# Minibinder substitutions against a polyketide cyclase/dehydrase

The target is a polyketide cyclase/dehydrase from Hyphomicrobiales.

Target sequence: MTYAHSAQALADIGTSPEVLFDYLDDQASLGSHMQKPSMMMLGGRMSYEFDDAQGRTVGSVIRMQGNILGLVLSVEEVVIERQPPHRKTWETRGHPNLLVIGSYRMGFAINASGRASRLRVCIDYDYPGTFAGKLLGPLFGPIYARWCVNRMAKDAANAFEGSGRS

Starting binder: FERALLAVLDMMRDLLAEVWEEYKDDFLSRGEALLAGSGLSDDVKREFSARAEALRTGPPNDKLRDETFDYLRAAILKIANQ

A model of the two together, with the target as the first chain:
């Protein structure tokens, strides 16, 4: 699949690739501990439903749903690549019902950097196909996409700031 | 519809504040492009561009950023109601 737009973020993370991968691979835990601004933006009401594989195998399905003043947001993601401790990719399935982005493919790549890691978070996406999305997507889709990758990278960096075997 | 759109726009204002220093020039250019493709008056386009130029060239100004976003929000609502 090809997507018209993309964003990425890079971060140096103060832990090994194996520990970092385990942290990022637990998307349920990441979702529950997202920064306050993202919770406020979705009303803190984003619900996650995982299949038996819990997002930890290729083919695992993650369903997310939110609500804004009766406007239901929904997206279904499928893990399409998972190669511990180095990379994981997931992609939307079906027709996402989102505000400012449409279909997307998101993931991360981890390279060892001495005793630490270098993290790259990427999202490839299209604007929504709806009439309102054609108005809002070009203006706000890039803001949302950049925020998403920056937040994931920053949250990972913060989680391991000063971490060690102290 | 309009209430949901307003909620979305309020969310985007908060997100814009978080990415402002990285995305400022791109956002302002995209706002100008949206207005240029609209049926809104030349006065609206000119006023937005003046605010955009002040944000591009001046010191960091959170109040002007938010006021400029609110101006664009009003324009978007007008476009959506056409």
């Amino acid at each position: 699949m090809t997507y018209a737009h993309s964003a990425q973020a890079l971060a140096d993370i103060g832990t090994s690739p194996e520990v970092l991968f385990d942290y990022l691979d637990d998307q349920a835990s990441l979702g529950s501990h997202m920064q306050k601004p993202s919770m406020m933006m979705l009303g803190g009401r984003m619900s996650y439903e995982f299949d038996d594989a819990q997002g930890r195998t290729v083919g695992s399905v993650i369903r997310m749903q939110g609500n804004i003043l009766g406007l239901v947001l929904s997206v279904e993601e499928v893990v399409i690549e998972r190669q511990p401790p180095h990379r994981k990719t997931w992609e939307t399935r079906g027709h996402p019902n989102l505000l400012v982005i449409g279909s997307y493919r998101m993931g991360f790549a981890i390279n060892a950097s001495g005793r630490a890691s270098r993290l790259r978070v990427c999202i490839d996406y299209d604007y929504p196909g709806t009439f309102a999305g054609k108005l809002l997507g070009p203006l706000f889709g890039p803001i949302y996409a950049r925020w998403c990758v920056n937040r994931m990278a920053k949250d990972a960096a913060n989680a391991f700031e000063g971490s060690g075997r102290s | 519809f309009e209430r949901a759109l307003l909620a979305v726009l309020d969310m985007m204002r908060d997100l814009l504040a978080e990415v402002w220093e990285e995305y400022k020039d791109d956002f302002l250019s995209r706002g100008e492009a949206l207005l240029a493709g609209s049926g809104l008056s030349d006065d609206v386009k000119r006023e937005f561009s003046a605010r955009a130029e002040a944000l591009r060239t001046g010191p960091p100004n959170d109040k002007l950023r938010d006021e400029t976003f609110d101006y664009l929000r009003a324009a978007i609502l007008k476009i959506a109601n056409q």

Every structure here, and every gain, loss or lack of change, is computed rather than measured.

## Trial 1: Leu5 to Ser

With the starting binder as the template, or best design so far, what does Leu5 to Ser do in helix 1?

Predicted binding is about the same, and the template stays. Leu5 rests against target Leu136, while serine finds no steady partner, suggesting that this contact is dispensable here.

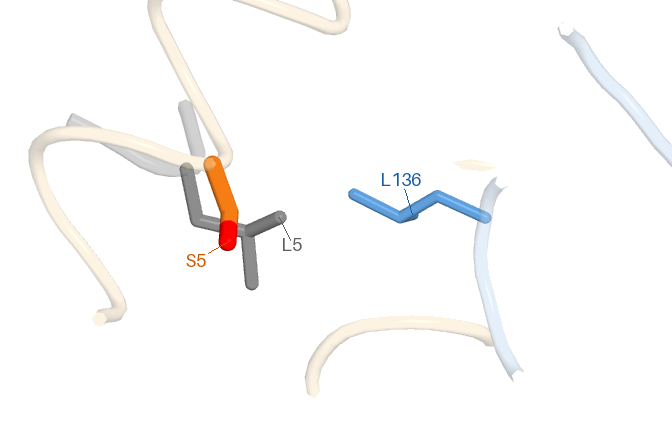
Leu5 to Ser beside target Leu136, with the old side chain gray, the new one orange and target residues blue. Here and below, any dashes link polar atoms that lie close in one sampled model; the text counts only contacts that most of the models share.

## Trial 2: Leu16 to Lys

How does Leu16 to Lys, further along helix 1, fare?

The variant scores far below the template. Leu16 touches target Ile143, whereas the lysine variant cannot be placed reliably. Burying a charge against a nonpolar surface is a plausible cause.

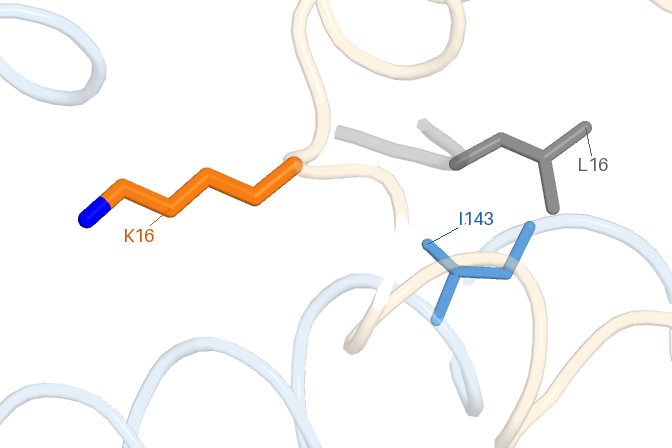
Leu16 to Lys near target Ile143, with the variant laid onto the template's pose.

## Trial 3: Leu15 to Phe

What follows from changing the neighbouring Leu15 to Phe?

The modelled interface improves greatly, and this becomes the template. Phenylalanine keeps leucine's contacts with target Tyr144 and Trp147 and adds Ile143, so a broad ring probably fills this aromatic patch better. The pose shifts: binder Phe1 meets target Phe131, and binder Val8 and Leu9 reach target Leu136, although hydrogen bonds to target Trp147 and Tyr127 disappear.

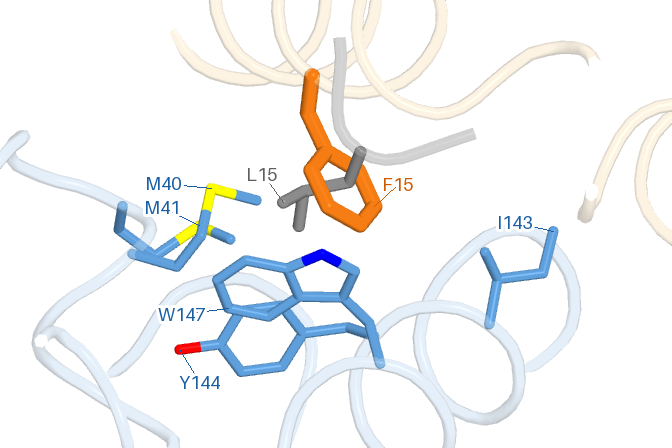
Leu15 to Phe among target Met41, Ile143, Tyr144 and Trp147.

## Trial 4: Leu5 to Trp and Met12 to Ile

What happens when helix 1 takes both Leu5 to Trp and Met12 to Ile?

The pair is expected to reduce affinity. Trp5 adds target Ala132 to the Leu136 contact, but Ile12 keeps only target Phe140, losing Val100. Binder Val8 and Leu9 also leave target Leu136. Isoleucine may lack methionine's reach, though either substitution could be responsible.

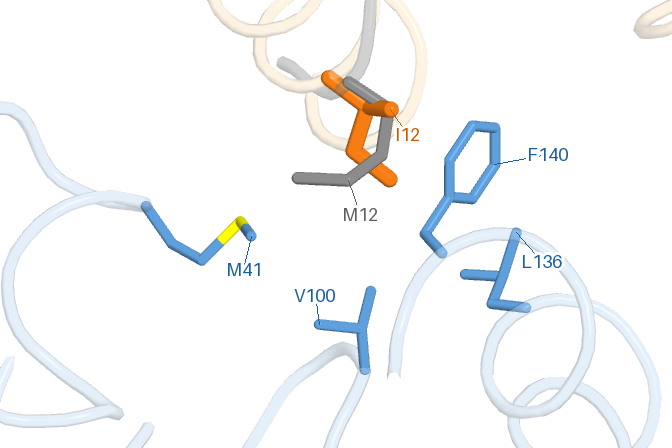
Met12 to Ile with target Met41, Val100, Leu136 and Phe140.

## Trial 5: Phe15 to Glu and Gly31 to Trp

How do Phe15 to Glu and Gly31 to Trp, both in helix 1, compare with the template?

Predicted binding is weaker. In a shifted pose, Glu15 hydrogen-bonds to the backbone of target Gly43 and stays by Trp147, but gives up Ile143 and Tyr144. Trp31 reaches target Phe140. The lost aromatic packing may outweigh these gains.

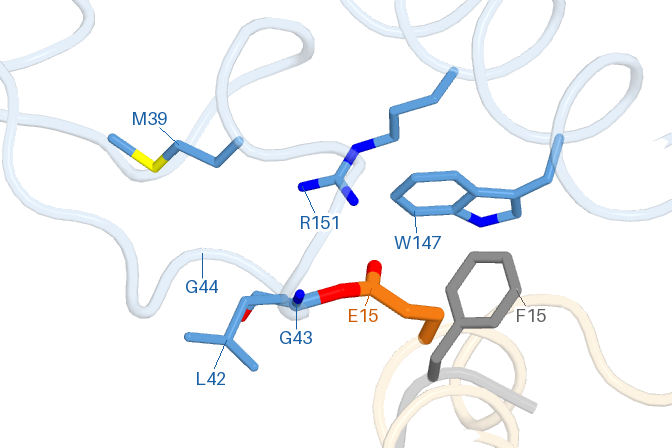
Phe15 to Glu near target Gly43, Trp147 and Arg151, with the old binder laid onto the new pose.

## Trial 6: Ala4 to Glu and Phe15 to Leu

What is the effect of Ala4 to Glu together with Phe15 to Leu?

The modelled interaction gets weaker. Early in helix 1, Glu4 lies against target Leu71, which alanine only grazes, but Leu15 retains just target Trp147. This fits the preference for phenylalanine in trial 3, although Glu4 may contribute.

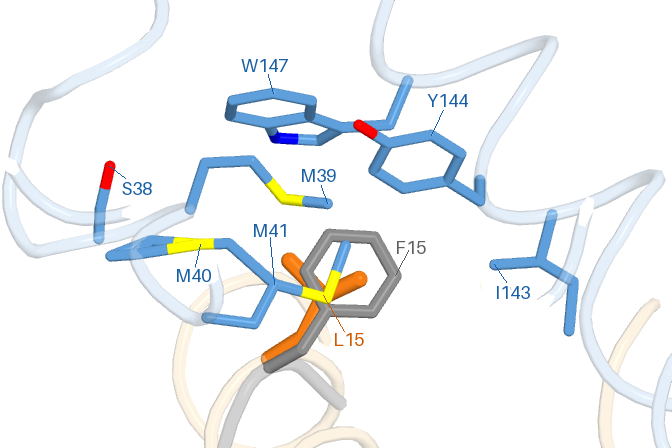
Phe15 to Leu with target Met41, Ile143, Tyr144 and Trp147.

## Trial 7: Glu22 to Lys

Does reversing a charge in helix 1, Glu22 to Lys, matter?

The variant scores about level with the template and is not kept. Both side chains merely brush target Arg146 and Asn150, probably too loosely for charge to count.

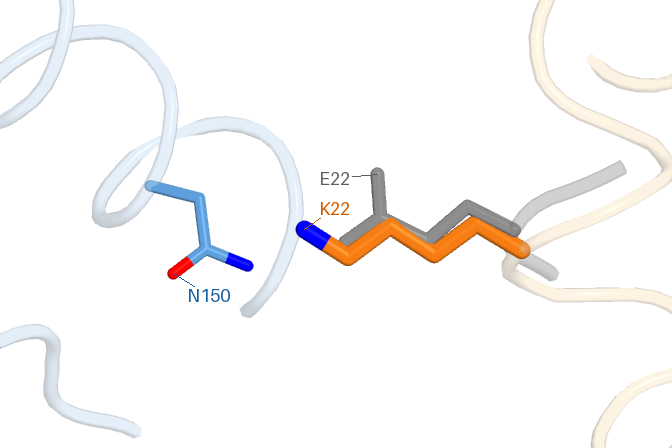
Glu22 to Lys beside target Asn150.

## Trial 8: Asp26 to Tyr and Phe27 to Tyr

What do Asp26 to Tyr and Phe27 to Tyr do late in helix 1?

The modelled interface deteriorates sharply. Tyr26 touches target Pro142 and Ile143 but cannot replace aspartate's salt bridge to Arg146. Tyr27 keeps the contacts with target Leu139, Phe140 and Ile143, yet brings a hydroxyl into nonpolar surroundings. Either change could be costly, and binder Phe69 also loses target Phe140.

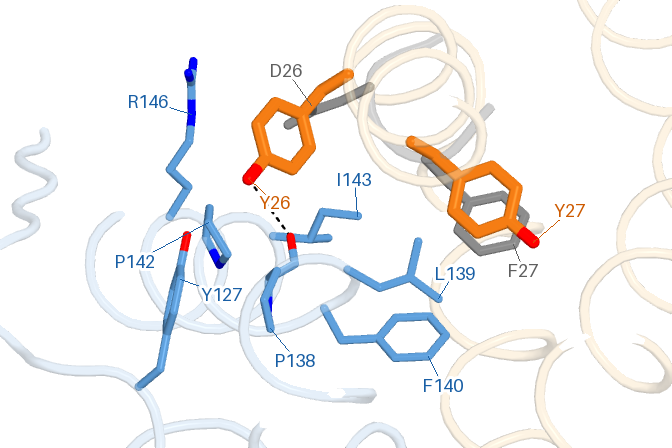
Asp26 to Tyr and Phe27 to Tyr with target Leu139, Phe140, Pro142, Ile143 and Arg146.

## Trial 9: Met11 to Val and Arg30 to Ile

How does helix 1 fare with Met11 to Val and Arg30 to Ile?

Predicted binding is much weaker. Val11 keeps target Ile68 and Leu99 and adds Leu69. Ile30 still touches target Leu139, but loses Pro142 and arginine's hydrogen bond to the Pro138 backbone. That bond, which an isoleucine side chain cannot make, is a likely suspect.

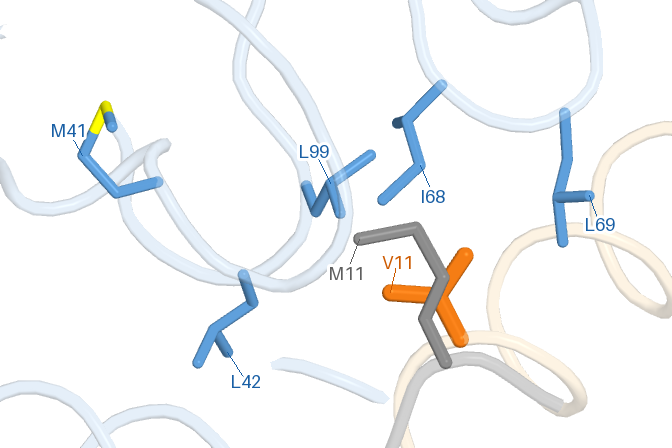
Met11 to Val among target Ile68, Leu69 and Leu99.

## Trial 10: Ala7 to Ile and Arg30 to Ile

What if Arg30 to Ile comes with Ala7 to Ile instead?

This pair is expected to reduce affinity greatly. Binder position 7 contacts target Leu69 either way. Ile30 retains target Leu139 and Pro142, but the bond to Pro138 is again missing. Both trials point toward Arg30, though neither changes it alone.

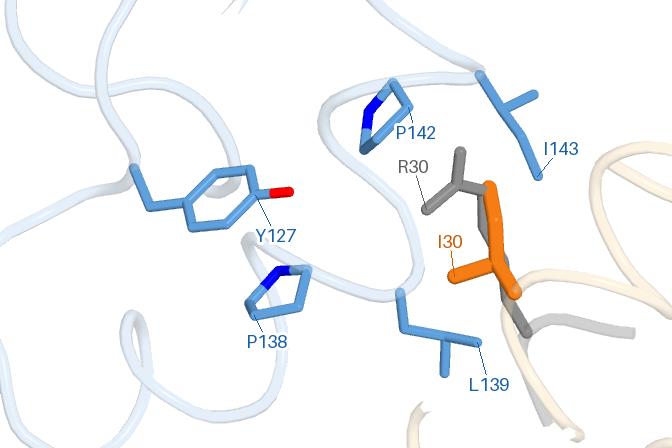
Arg30 to Ile with target Pro138, Leu139 and Pro142.

## Trial 11: Ile76 to Tyr and Ile79 to Leu

In helix 3, what comes of Ile76 to Tyr and Ile79 to Leu?

The design scores below the template. Tyr76 settles against target Leu135, which both isoleucines only skim, while Leu79 has no lasting contact. Binder Leu5, Val8 and Leu9 all lose target Leu136, so added bulk here may lever helix 1 away.

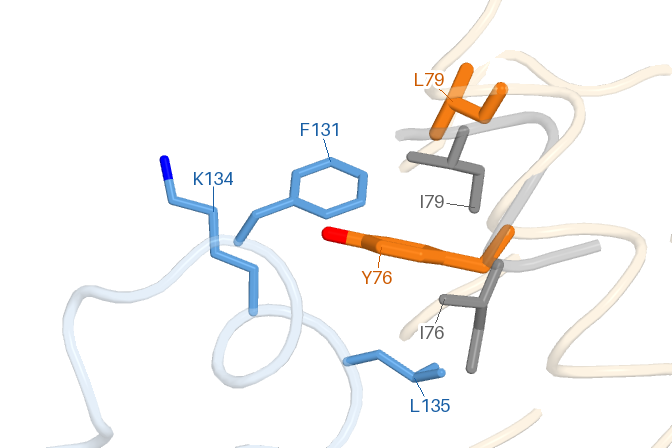
Ile76 to Tyr and Ile79 to Leu near target Phe131, Lys134 and Leu135, with the old binder laid onto the new pose.

## Trial 12: Leu72 to His

How does Leu72 to His, also in helix 3, affect the design?

The modelled interaction weakens. Both residues contact target Leu139, but the more polar histidine is presumably a poorer partner for it. Elsewhere, binder Met11 loses target Leu99 and binder Asp26 loses target Ile143.

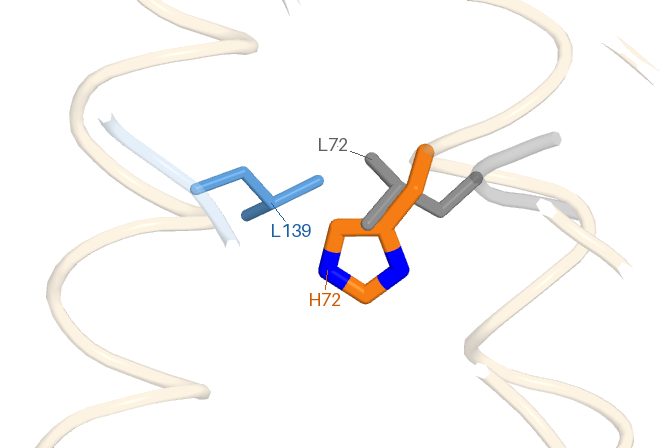
Leu72 to His beside target Leu139.

## Trial 13: Met12 to Trp and Tyr23 to Phe

What results from Met12 to Trp with Tyr23 to Phe in helix 1?

Expected affinity is essentially unchanged, so the template stays. Trp12 keeps target Val100 and Phe140 and adds Tyr144. Phe23 preserves the ring's contacts with target Ile143, Arg146 and Trp147 but loses the hydrogen bond to Asn150. Binder Glu22 now bonds to that residue, perhaps compensating.

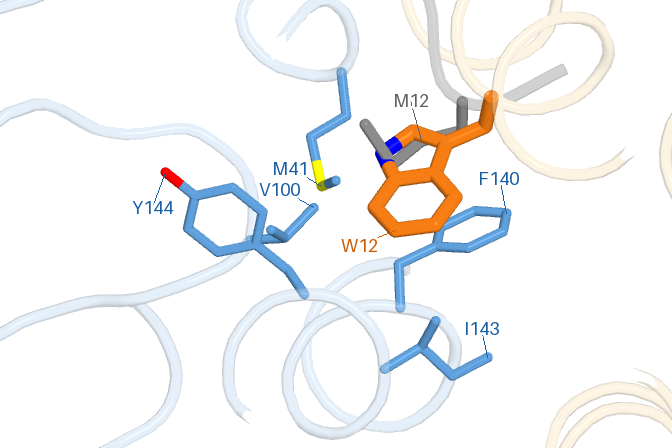
Met12 to Trp among target Val100, Phe140 and Tyr144.

## Trial 14: Val8 to Thr and Met11 to Ile

Where do Val8 to Thr and Met11 to Ile, both in helix 1, leave the design?

Predicted binding is stronger, and both substitutions join the template. Ile11 adds target Leu69 to methionine's partners, Ile68 and Leu99. Thr8 keeps target Leu136 but loses Leu99, while binder Ile76 gains target Leu136. A branched side chain may suit the aliphatic patch, but valine reaches the same residues in trial 9, so the credit remains unassigned.

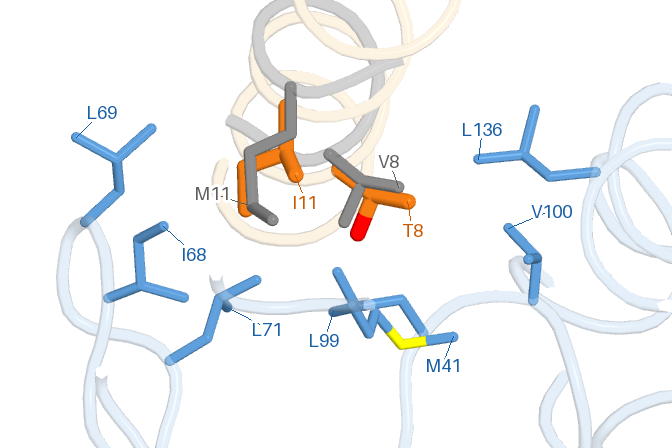
Val8 to Thr and Met11 to Ile with target Ile68, Leu69, Leu99 and Leu136.

## Trial 15: Met12 to Phe and Tyr23 to Phe

On this template, what do Met12 to Phe and Tyr23 to Phe do?

The variant scores about the same and is not carried forward. Phe12 adds target Leu99 and Tyr144, and the hydrogen bond to target Asn150 again passes from binder position 23 to Glu22. Extra contacts need not mean stronger predicted binding.

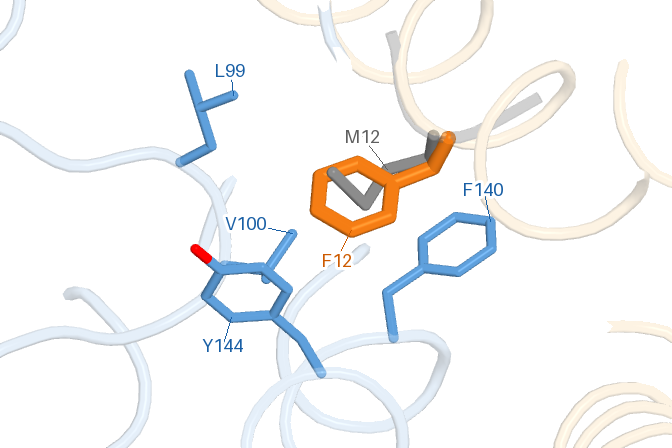
Met12 to Phe among target Leu99, Val100, Phe140 and Tyr144.

## Trial 16: Phe1 to Ser and Leu9 to Tyr

What about Phe1 to Ser in the terminal loop, with Leu9 to Tyr in helix 1?

Together they are expected to enhance affinity, and both are kept. Ser1 gives up target Phe131, while Tyr9 retains leucine's partners, target Leu136 and Phe140. Binder Leu5, Thr8 and Met12 gain target Leu135, Leu99 and Met41 respectively, though binder Phe69 loses target Phe140. Helix 1 may sit more snugly, but the contacts do not show which substitution helps.

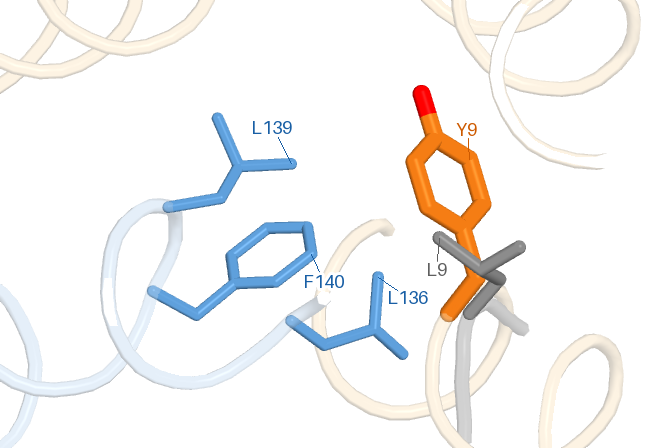
Leu9 to Tyr with target Leu136, Leu139 and Phe140.

## The best design and what the target favors

The best design comes from trial 16 and combines Phe1 to Ser, Val8 to Thr, Leu9 to Tyr, Met11 to Ile and Leu15 to Phe. It scores far above the start, with a confidently predicted interface.

Final binder: SERALLATYDIMRDFLAEVWEEYKDDFLSRGEALLAGSGLSDDVKREFSARAEALRTGPPNDKLRDETFDYLRAAILKIANQ

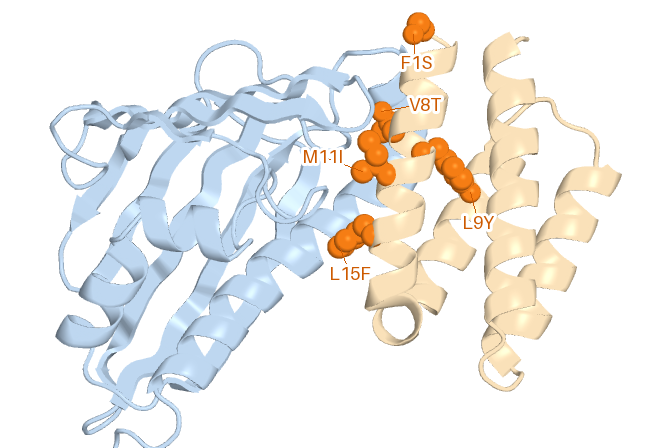
The final complex, with the target pale blue, the binder pale orange and side chains that differ from the start as orange spheres.

The predictions favor a largely hydrophobic face on binder helix 1. The clearest preference is phenylalanine at position 15, against target Tyr144 and Trp147. Ile11 meets target Ile68, Leu69 and Leu99, while Thr8 and Tyr9 cover target Leu136, though support for these three comes only from paired substitutions. Position 12 accommodates methionine or, alongside Phe23, a large aromatic. Binder Phe27 and Leu72 supply nonpolar partners for target Leu139.

The favored designs also keep polar anchors, binder Asp26 to target Arg146 and binder Arg30 to the backbone of target Pro138. Binder positions 5 and 22 appear more forgiving. The predictions argue against lysine at 16 and histidine at 72 and, less directly, against glutamate at 15, isoleucine at 12, tyrosine at 27 or 76, and removing either polar anchor.